# Mutating a minibinder against a Bacillaceae four helix bundle protein

Target, a four helix bundle protein from Bacillaceae: MQNKRLYLPDYHNLIVYQKAMDLVDLIKLLKVKLPSKEEQRLWKLVTSIPVRIAYGNSQFYENQKDYSLKMALNSARKVNELLLSISNERAIDQRIFQDLTGITIEICKILSRMINRETK

Starting binder: MTFEEFKKELIKLAKENGNKELVKELEKMDDPVMVYLSDKLLVIGFPLKGKLYSLIAEGESIEELFSGDFKVVEIDD

The two are predicted to dock like this:
């Protein structure tokens, strides 16, 4: 497990942020050659999750927070779709694929609960 | 420490590794909203002119992260 050295604002304690960064770290283990545009799309979607969580956490107004979390959830769902597409078209390590999709689904579940405003 | 102070530390690391392009990018961005740094990955979320971006560097060591190539992607569609 990698040592994470962050200069740590309030969002670092959020479980969903931690899982989002675990997902980003795990993407490096995929070790499959993707077309340049698909690779850029993967990194755009995957990194948007923790950035949107951190940005939303800093917002004073609840509707701005909700918008950011909804965008993070949308990106997480698209990551899951993209990972499935990659697995269908390329030979990838099954364990890494399962780890990536598992953590992505967990992120989706947590974000959905946060957006529904029932517990925070 | 503020994100401004942390950004100065990142700039120092980029200068120590001779990466003038990374220095220019770090100096240009407004205060980041998110920074993640590990041995193999640097991700910075930052606003610029009302939009959000990610700066991403990959490597096998801290030195490679700050001396090698990086990418900047716009998060807002």
């Amino acid at each position: 497990m990698q040592n994470k050295r962050l200069y740590l604002p309030d969002y670092h304690n959020l479980i969903v942020y931690q899982k989002a960064m675990d997902l980003v770290d795990l993407i490096k283990l995929l070790k499959v050659k993707l077309p340049s545009k698909e690779e850029q799309r993967l990194w755009k979607l995957v990194t948007s999750i923790p950035v949107r969580i951190a940005y939303g956490n800093s917002q004073f107004y609840e509707n701005q927070k909700d918008y950011s979390l909804k965008m993070a959830l949308n990106s997480a769902r698209k990551v899951n779709e993209l990972l499935l597409s990659i697995s269908n078209e390329r030979a990838i390590d099954q364990r890494i694929f399962q780890d990536l999709t598992g953590i992505t689904i967990e992120i989706c579940k947590i974000l959905s609960r946060m957006i529904n405003r029932e517990t925070k | 420490m503020t994100f401004e102070e942390f950004k100065k530390e990142l700039i120092k690391l980029a200068k120590e590794n001779g990466n003038k392009e990374l220095v220019k990018e770090l100096e240009k961005m407004d205060d980041p909203v998110m920074v993640y740094l590990s041995d193999k990955l640097l991700v910075i979320g930052f606003p610029l002119k009302g939009k959000l971006y990610s700066l991403i560097a990959e490597g096998e060591s801290i030195e490679e992260l700050f001396s090698g190539d990086f990418k900047v992607v716009e998060i807002d569609d």

All structures and outcomes here are computed predictions, not measurements.

## Candidate 1: Val43Ala/Leu52Tyr

What Val43Ala/Leu52Tyr does, basically, is sharply reduce predicted binding. In the starting binder, our first reference, Val43 rests against target Thr47, and Leu52 against target Arg52 and Tyr55. Shrinking one strand residue while enlarging another may spoil the sheet's fit, but the mutant cannot be placed reliably enough to tell. Both mutations are dropped.

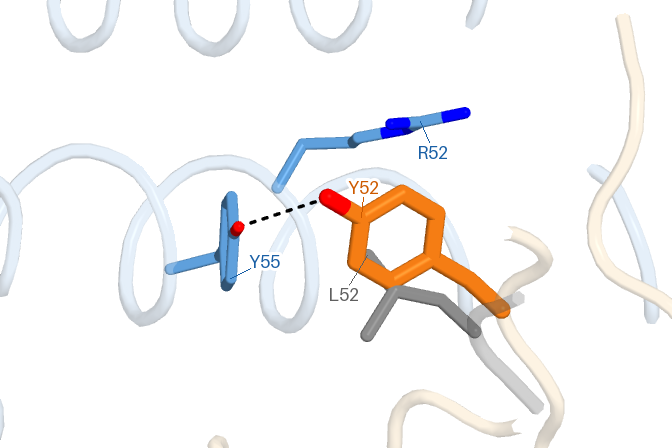
Leu52Tyr with target Arg52 and Tyr55, showing the old side chain in gray, the new one in orange and target residues in blue. Only one of the repeated predictions is pictured each time, with dashes for its possible hydrogen bonds; a bond that most other predictions lack is treated as absent in the text.

## Candidate 2: Val35Ile/Leu41Lys/Asp76Asn

Once Val35Ile/Leu41Lys/Asp76Asn is introduced, the design is predicted to bind far more weakly. In the reference, Val35 makes a backbone hydrogen bond to target Tyr11, Leu41 touches target Trp43, and Asp76 pairs with target Arg52. Charging a hydrophobic contact and neutralizing a salt bridge could both hurt, though no dependable complex emerges. The reference stays.

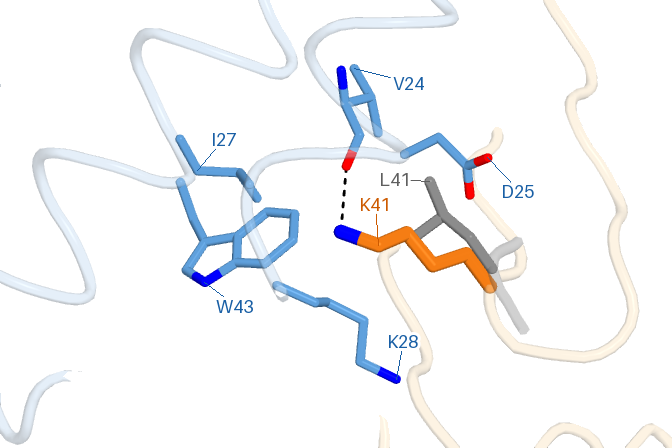
Leu41Lys with target Val24, Asp25, Lys28 and Trp43.

## Candidate 3: Ser54Asp/Glu74Asp/Ile75Met

As far as modelled binding goes, Ser54Asp/Glu74Asp/Ile75Met is highly detrimental. Originally, Ser54 on strand 3 hydrogen bonds to target Thr47, Glu74 grazes target Lys44, and Ile75 lies against target Ser48 and Val51. A carboxylate may be costly to bury where serine fits, but the mutant's placement is too uncertain to assign blame. Nothing is kept.

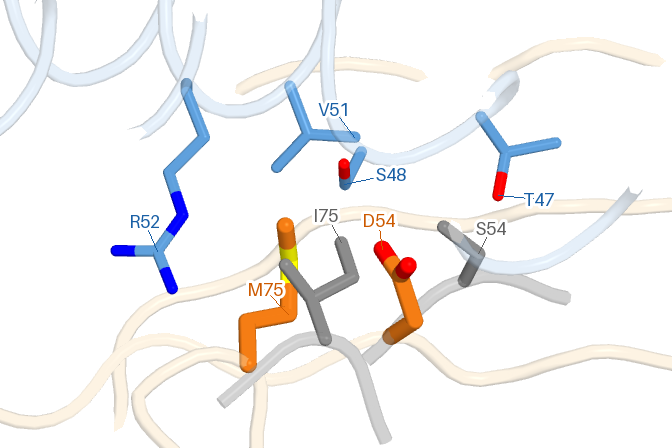
Ile75Met and Ser54Asp with target Thr47, Ser48, Val51 and Arg52.

## Candidate 4: Phe6Lys/Val73Ile

Next is Phe6Lys/Val73Ile: predicted binding improves. On helix 1, Lys6 gives up the contact phenylalanine had with target Tyr7. On strand 4, Val73 reached only target Lys44, whereas isoleucine, one carbon larger, also reaches target Gln40 and Trp43. That broader packing plausibly helps, although the mutations are not tested separately. Both enter the reference.

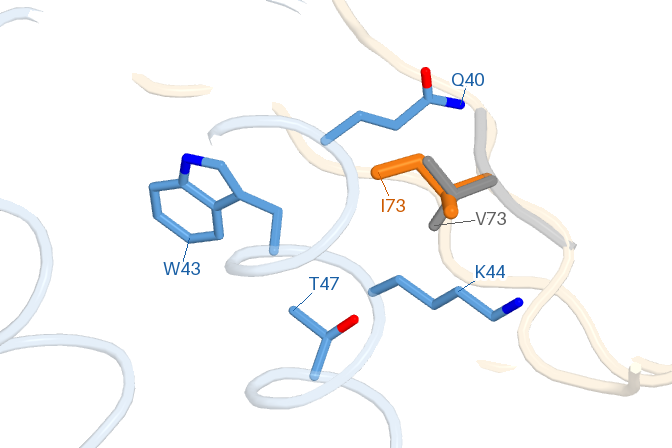
Val73Ile with target Gln40, Trp43, Lys44 and Thr47.

## Candidate 5: Pro32Ile/Pro47Ile

Here Pro32Ile/Pro47Ile is examined, and computed binding is enhanced. Neither proline engages the target consistently, nor does Ile32, but Ile47 now meets target Tyr55. Binder Tyr36 also gains packing against target Asp25, while binder Met34 loses target Met21. Proline lacks a backbone NH, so replacing it may regularize strands 1 and 2 besides adding hydrophobic surface. This becomes the reference.

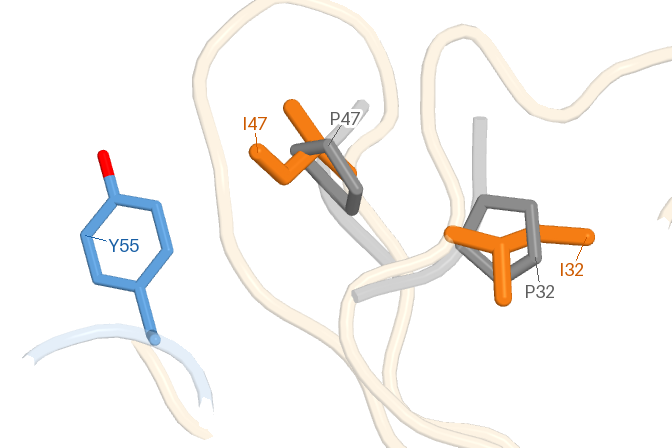
Pro47Ile and Pro32Ile with target Tyr55.

## Candidate 6: Val33Ile/Ile73Arg

What Val33Ile/Ile73Arg does is greatly reduce expected binding. Ile33 still touches target Ala54 and Tyr55 but lacks valine's backbone hydrogen bond to target Tyr11. Arg73 loses target Gln40 and Trp43, retaining only the like-charged target Lys44. Packing also thins at binder Tyr36, Leu41 and Glu58, suggesting a looser fit across the sheet. The pair is discarded.

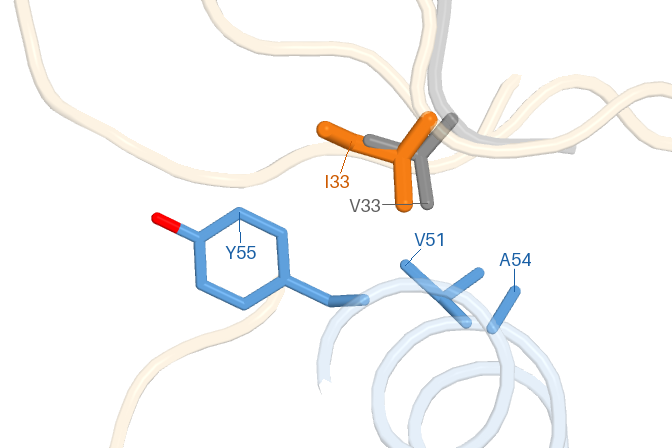
Val33Ile with target Val51, Ala54 and Tyr55.

## Candidate 7: Lys12Glu/Leu48Tyr/Ser61Thr

With Lys12Glu/Leu48Tyr/Ser61Thr in place, predicted binding is neither tighter nor weaker. These positions, on helix 1, strand 2 and a loop, have no lasting contact with the target before or after, which probably explains why even a charge reversal is tolerated. The reference is unchanged.

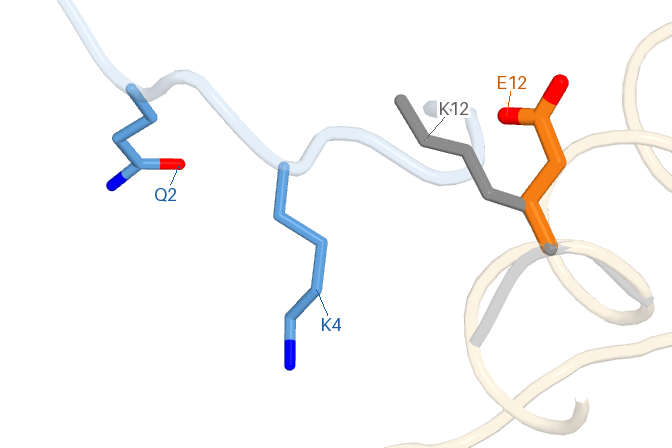
Lys12Glu with target Gln2 and Lys4.

## Candidate 8: Met1Asp/Glu58Asp

For computed binding, Met1Asp/Glu58Asp is roughly neutral. Met1 only brushes the target's Arg5 to Tyr7 loop, and Asp1 lets go of it. On strand 3, the shorter Asp58 keeps target Lys28 but no longer reaches target Trp43, and binder Tyr36 loses its packing against target Asp25. Those contacts appear dispensable here. Neither mutation is adopted.

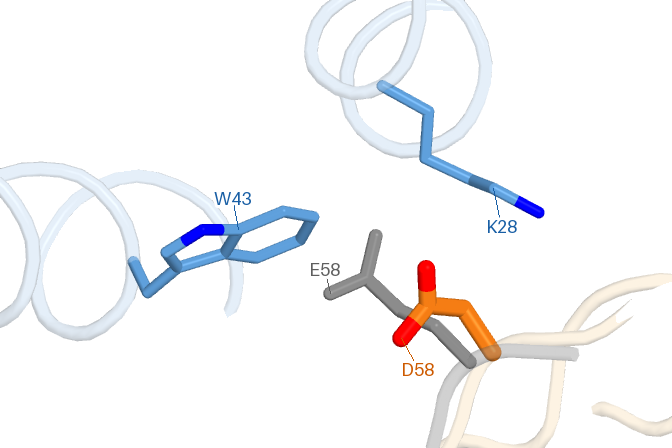
Glu58Asp with target Lys28 and Trp43.

## Candidate 9: Lys12Phe/Ile75Gln

Turning to Lys12Phe/Ile75Gln, predicted binding holds. Position 12 stays out of the interface. Gln75 loses isoleucine's contact with target Val51 but keeps target Ser48 and the backbone hydrogen bond to target Arg52. It adds hydrogen bonds to target Thr47 and the backbone of target Lys44, which may repay the lost hydrophobic packing. The reference stands.

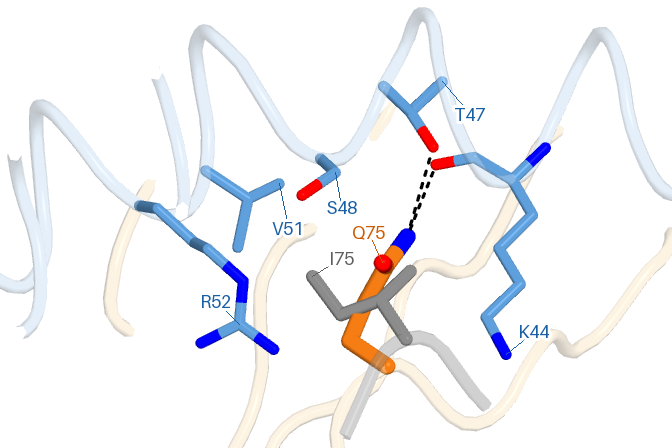
Ile75Gln with target Lys44, Thr47, Ser48, Val51 and Arg52.

## Candidate 10: Leu41Lys/Ser54Lys/Lys71Glu

Here we have Leu41Lys/Ser54Lys/Lys71Glu, and modelled binding is severely diminished. The new contacts look attractive. Position 41, already beside target Val24 and Asp25, now forms a salt bridge with the latter. Lys54 keeps the hydrogen bond to target Thr47 and adds one to the backbone of target Lys44, while Glu71 hydrogen bonds to target Trp43, where lysine packed.

However, binder Lys40 loses its backbone bond to target Lys28, and binder Ile73 loses target Trp43. The new polar contacts may not cover these losses and the cost of stripping water from charged groups. The set is rejected.

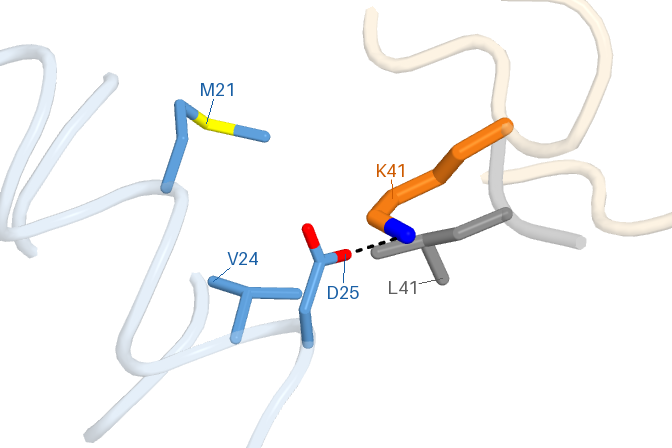
Leu41Lys with target Met21, Val24 and Asp25.

## Candidate 11: Leu52Tyr/Ile75Asn

Basically, Leu52Tyr/Ile75Asn cuts predicted binding heavily. Tyr52 keeps target Tyr55 but trades target Val51 for Arg52. Asn75 also leaves that valine and hydrogen bonds to target Thr47 and Ser48. The binder shifts, picking up target Leu8 while shedding packing against target Val24 and Trp43. Since glutamine was tolerated at 75, the bulky tyrosine or the double withdrawal from target Val51 is a likelier cause than polarity alone. Neither mutation is kept.

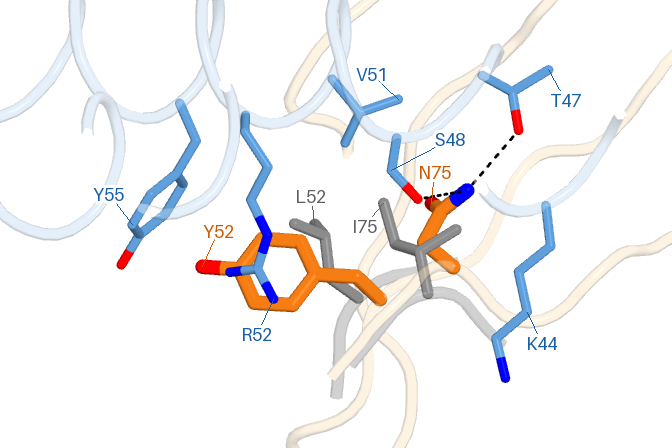
Ile75Asn and Leu52Tyr with target Thr47, Ser48, Val51, Arg52 and Tyr55.

## Candidate 12: Tyr36Gln/Ser54His/Ile62Leu

Once Tyr36Gln/Ser54His/Ile62Leu goes in, a much weaker binder is expected. It removes the Tyr36 side chain, which lies against target Met21 and hydrogen bonds to target Asp25, and puts a bulky histidine where serine bonded to target Thr47. Ile62, on helix 3, has no stable target contact. Either interface change could be responsible, but there is no trustworthy bound model to inspect. The reference stays.

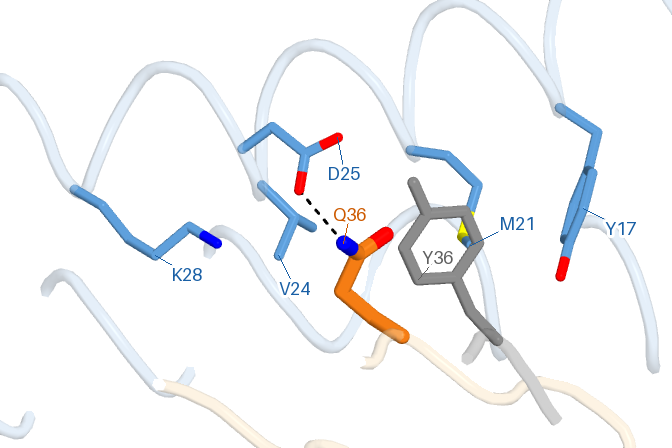
Tyr36Gln with target Tyr17, Met21, Val24, Asp25 and Lys28.

## Candidate 13: Met1Phe/Ile73Phe

As far as predicted binding goes, Met1Phe/Ile73Phe is about neutral. Phe1 finds no regular partner, while Phe73 covers target Gln40, Trp43 and Lys44 as isoleucine does. Binder Glu74 gains a backbone bond to target Lys44, and binder Lys71 loses target Trp43. Position 73 seems to accept a larger hydrophobe without benefit, and the reference is retained.

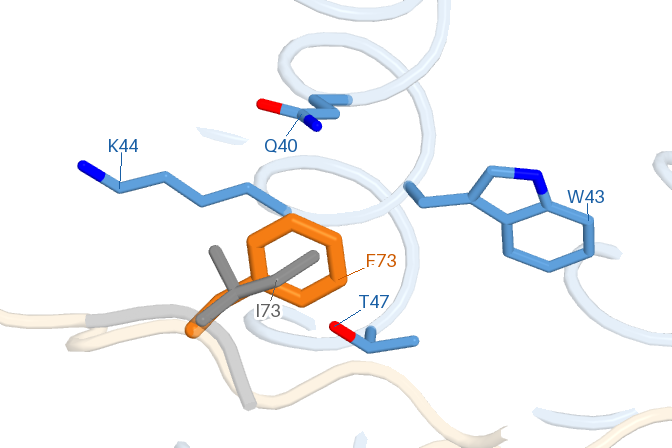
Ile73Phe with target Gln40, Trp43, Lys44 and Thr47.

## Candidate 14: Tyr36Asp/Lys71Glu

Now for Tyr36Asp/Lys71Glu: computed binding worsens. Asp36 keeps target Met21 but swaps target Asp25 for a salt bridge with target Arg5 and a hydrogen bond to target Tyr17. Target Trp43 loses its contacts with binder positions 71, 56 and 58, and uncovering that ring may outweigh the polar gains. The pair is dropped.

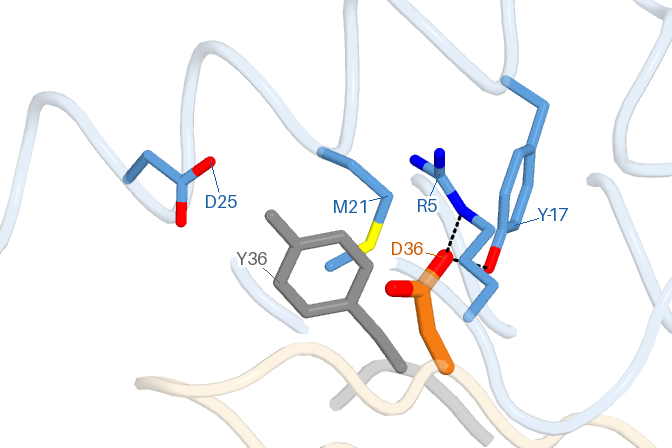
Tyr36Asp with target Arg5, Tyr17, Met21 and Asp25.

## Candidate 15: Lys12Glu/Ser38Thr

Here Lys12Glu/Ser38Thr is examined, and predicted binding is essentially unaffected. Position 12 again makes no persistent contact. Loop residue Ser38 merely skims target Asp25, so threonine probably gives up little by leaving it. Binder Leu41 loses target Val24 without evident cost. Nothing is carried forward.

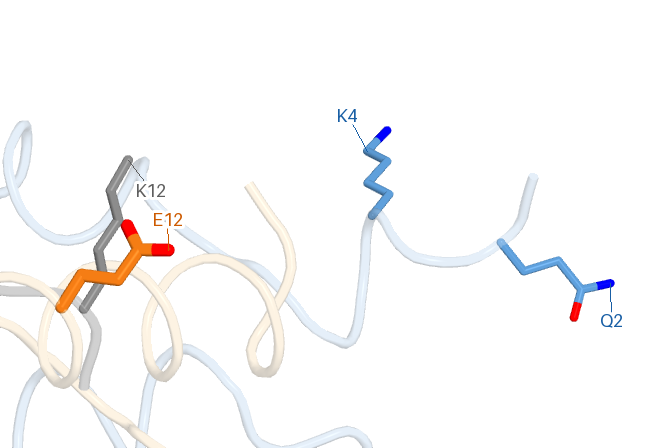
Lys12Glu with target Gln2 and Lys4.

## Candidate 16: Ser38Thr/Leu48Tyr/Leu55Ile

What Ser38Thr/Leu48Tyr/Leu55Ile does is boost predicted binding. None of the new side chains holds onto the target, so their contacts don't explain it. Elsewhere, binder Val33 gains target Val51 as binder Leu52 loses it, and binder Val43 gains target Met21, perhaps reflecting a subtle adjustment of the sheet. Only Leu55Ile, on strand 3, was absent from earlier neutral candidates, but it is never tested alone. All three are kept.

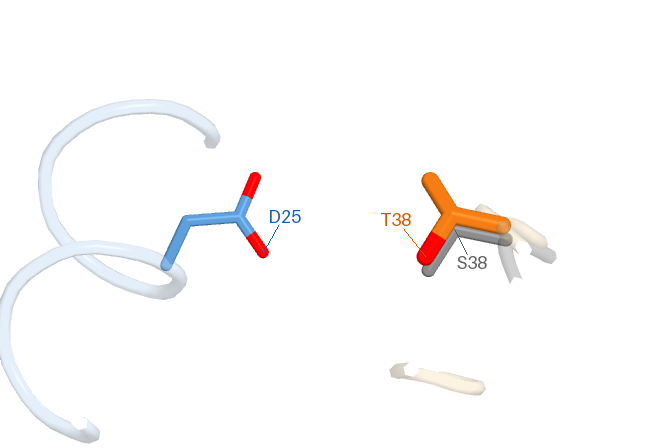
Ser38Thr with target Asp25.

## The final design

Candidate 16 is the best overall, with far better predicted binding than the start. It carries Phe6Lys/Pro32Ile/Ser38Thr/Pro47Ile/Leu48Tyr/Leu55Ile/Val73Ile. In its confidently modelled complex, binder Lys6 and Ile32 both touch target Tyr7, although neither did when introduced.

Final binder: MTFEEKKKELIKLAKENGNKELVKELEKMDDIVMVYLTDKLLVIGFIYKGKLYSIIAEGESIEELFSGDFKVIEIDD

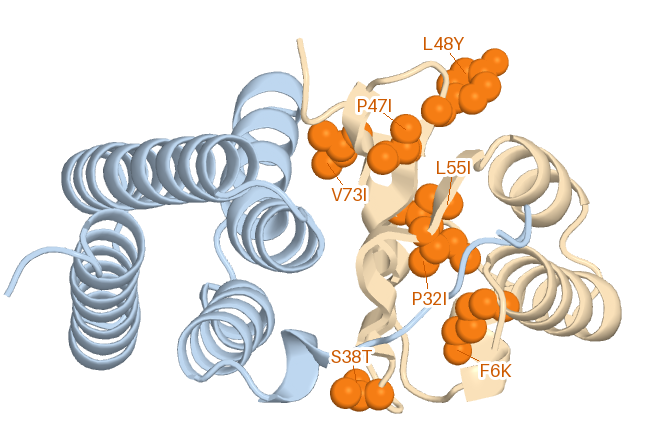
The final complex, with the target in pale blue, the binder in pale orange and side chains that differ from the start as orange spheres.

## What this target wants

The predictions favor a largely hydrophobic sheet laid across the target's helices. Binder Val33, Met34, Ile47 and Leu52 cover the patch around target Val51, Ala54 and Tyr55, while binder Leu41 and Val43 meet target Val24 and Met21. Target Trp43 is best kept covered by binder Ile56 and a hydrophobe at 73, either isoleucine or phenylalanine.

The favored polar contacts are specific: binder Tyr36 with target Asp25, a small Ser54 with target Thr47, and an acidic Asp76 with target Arg52. Binder position 75 accepts isoleucine or glutamine, and positions 1 and 12 are permissive.

The predictions disfavor candidates with lysine at 41, tyrosine at 52, charged or bulky residues at 54, glutamate at 71, arginine at 73, or no ring at 36, though each was tested only alongside other mutations. Above all, they argue against trading broad packing for extra salt bridges and hydrogen bonds.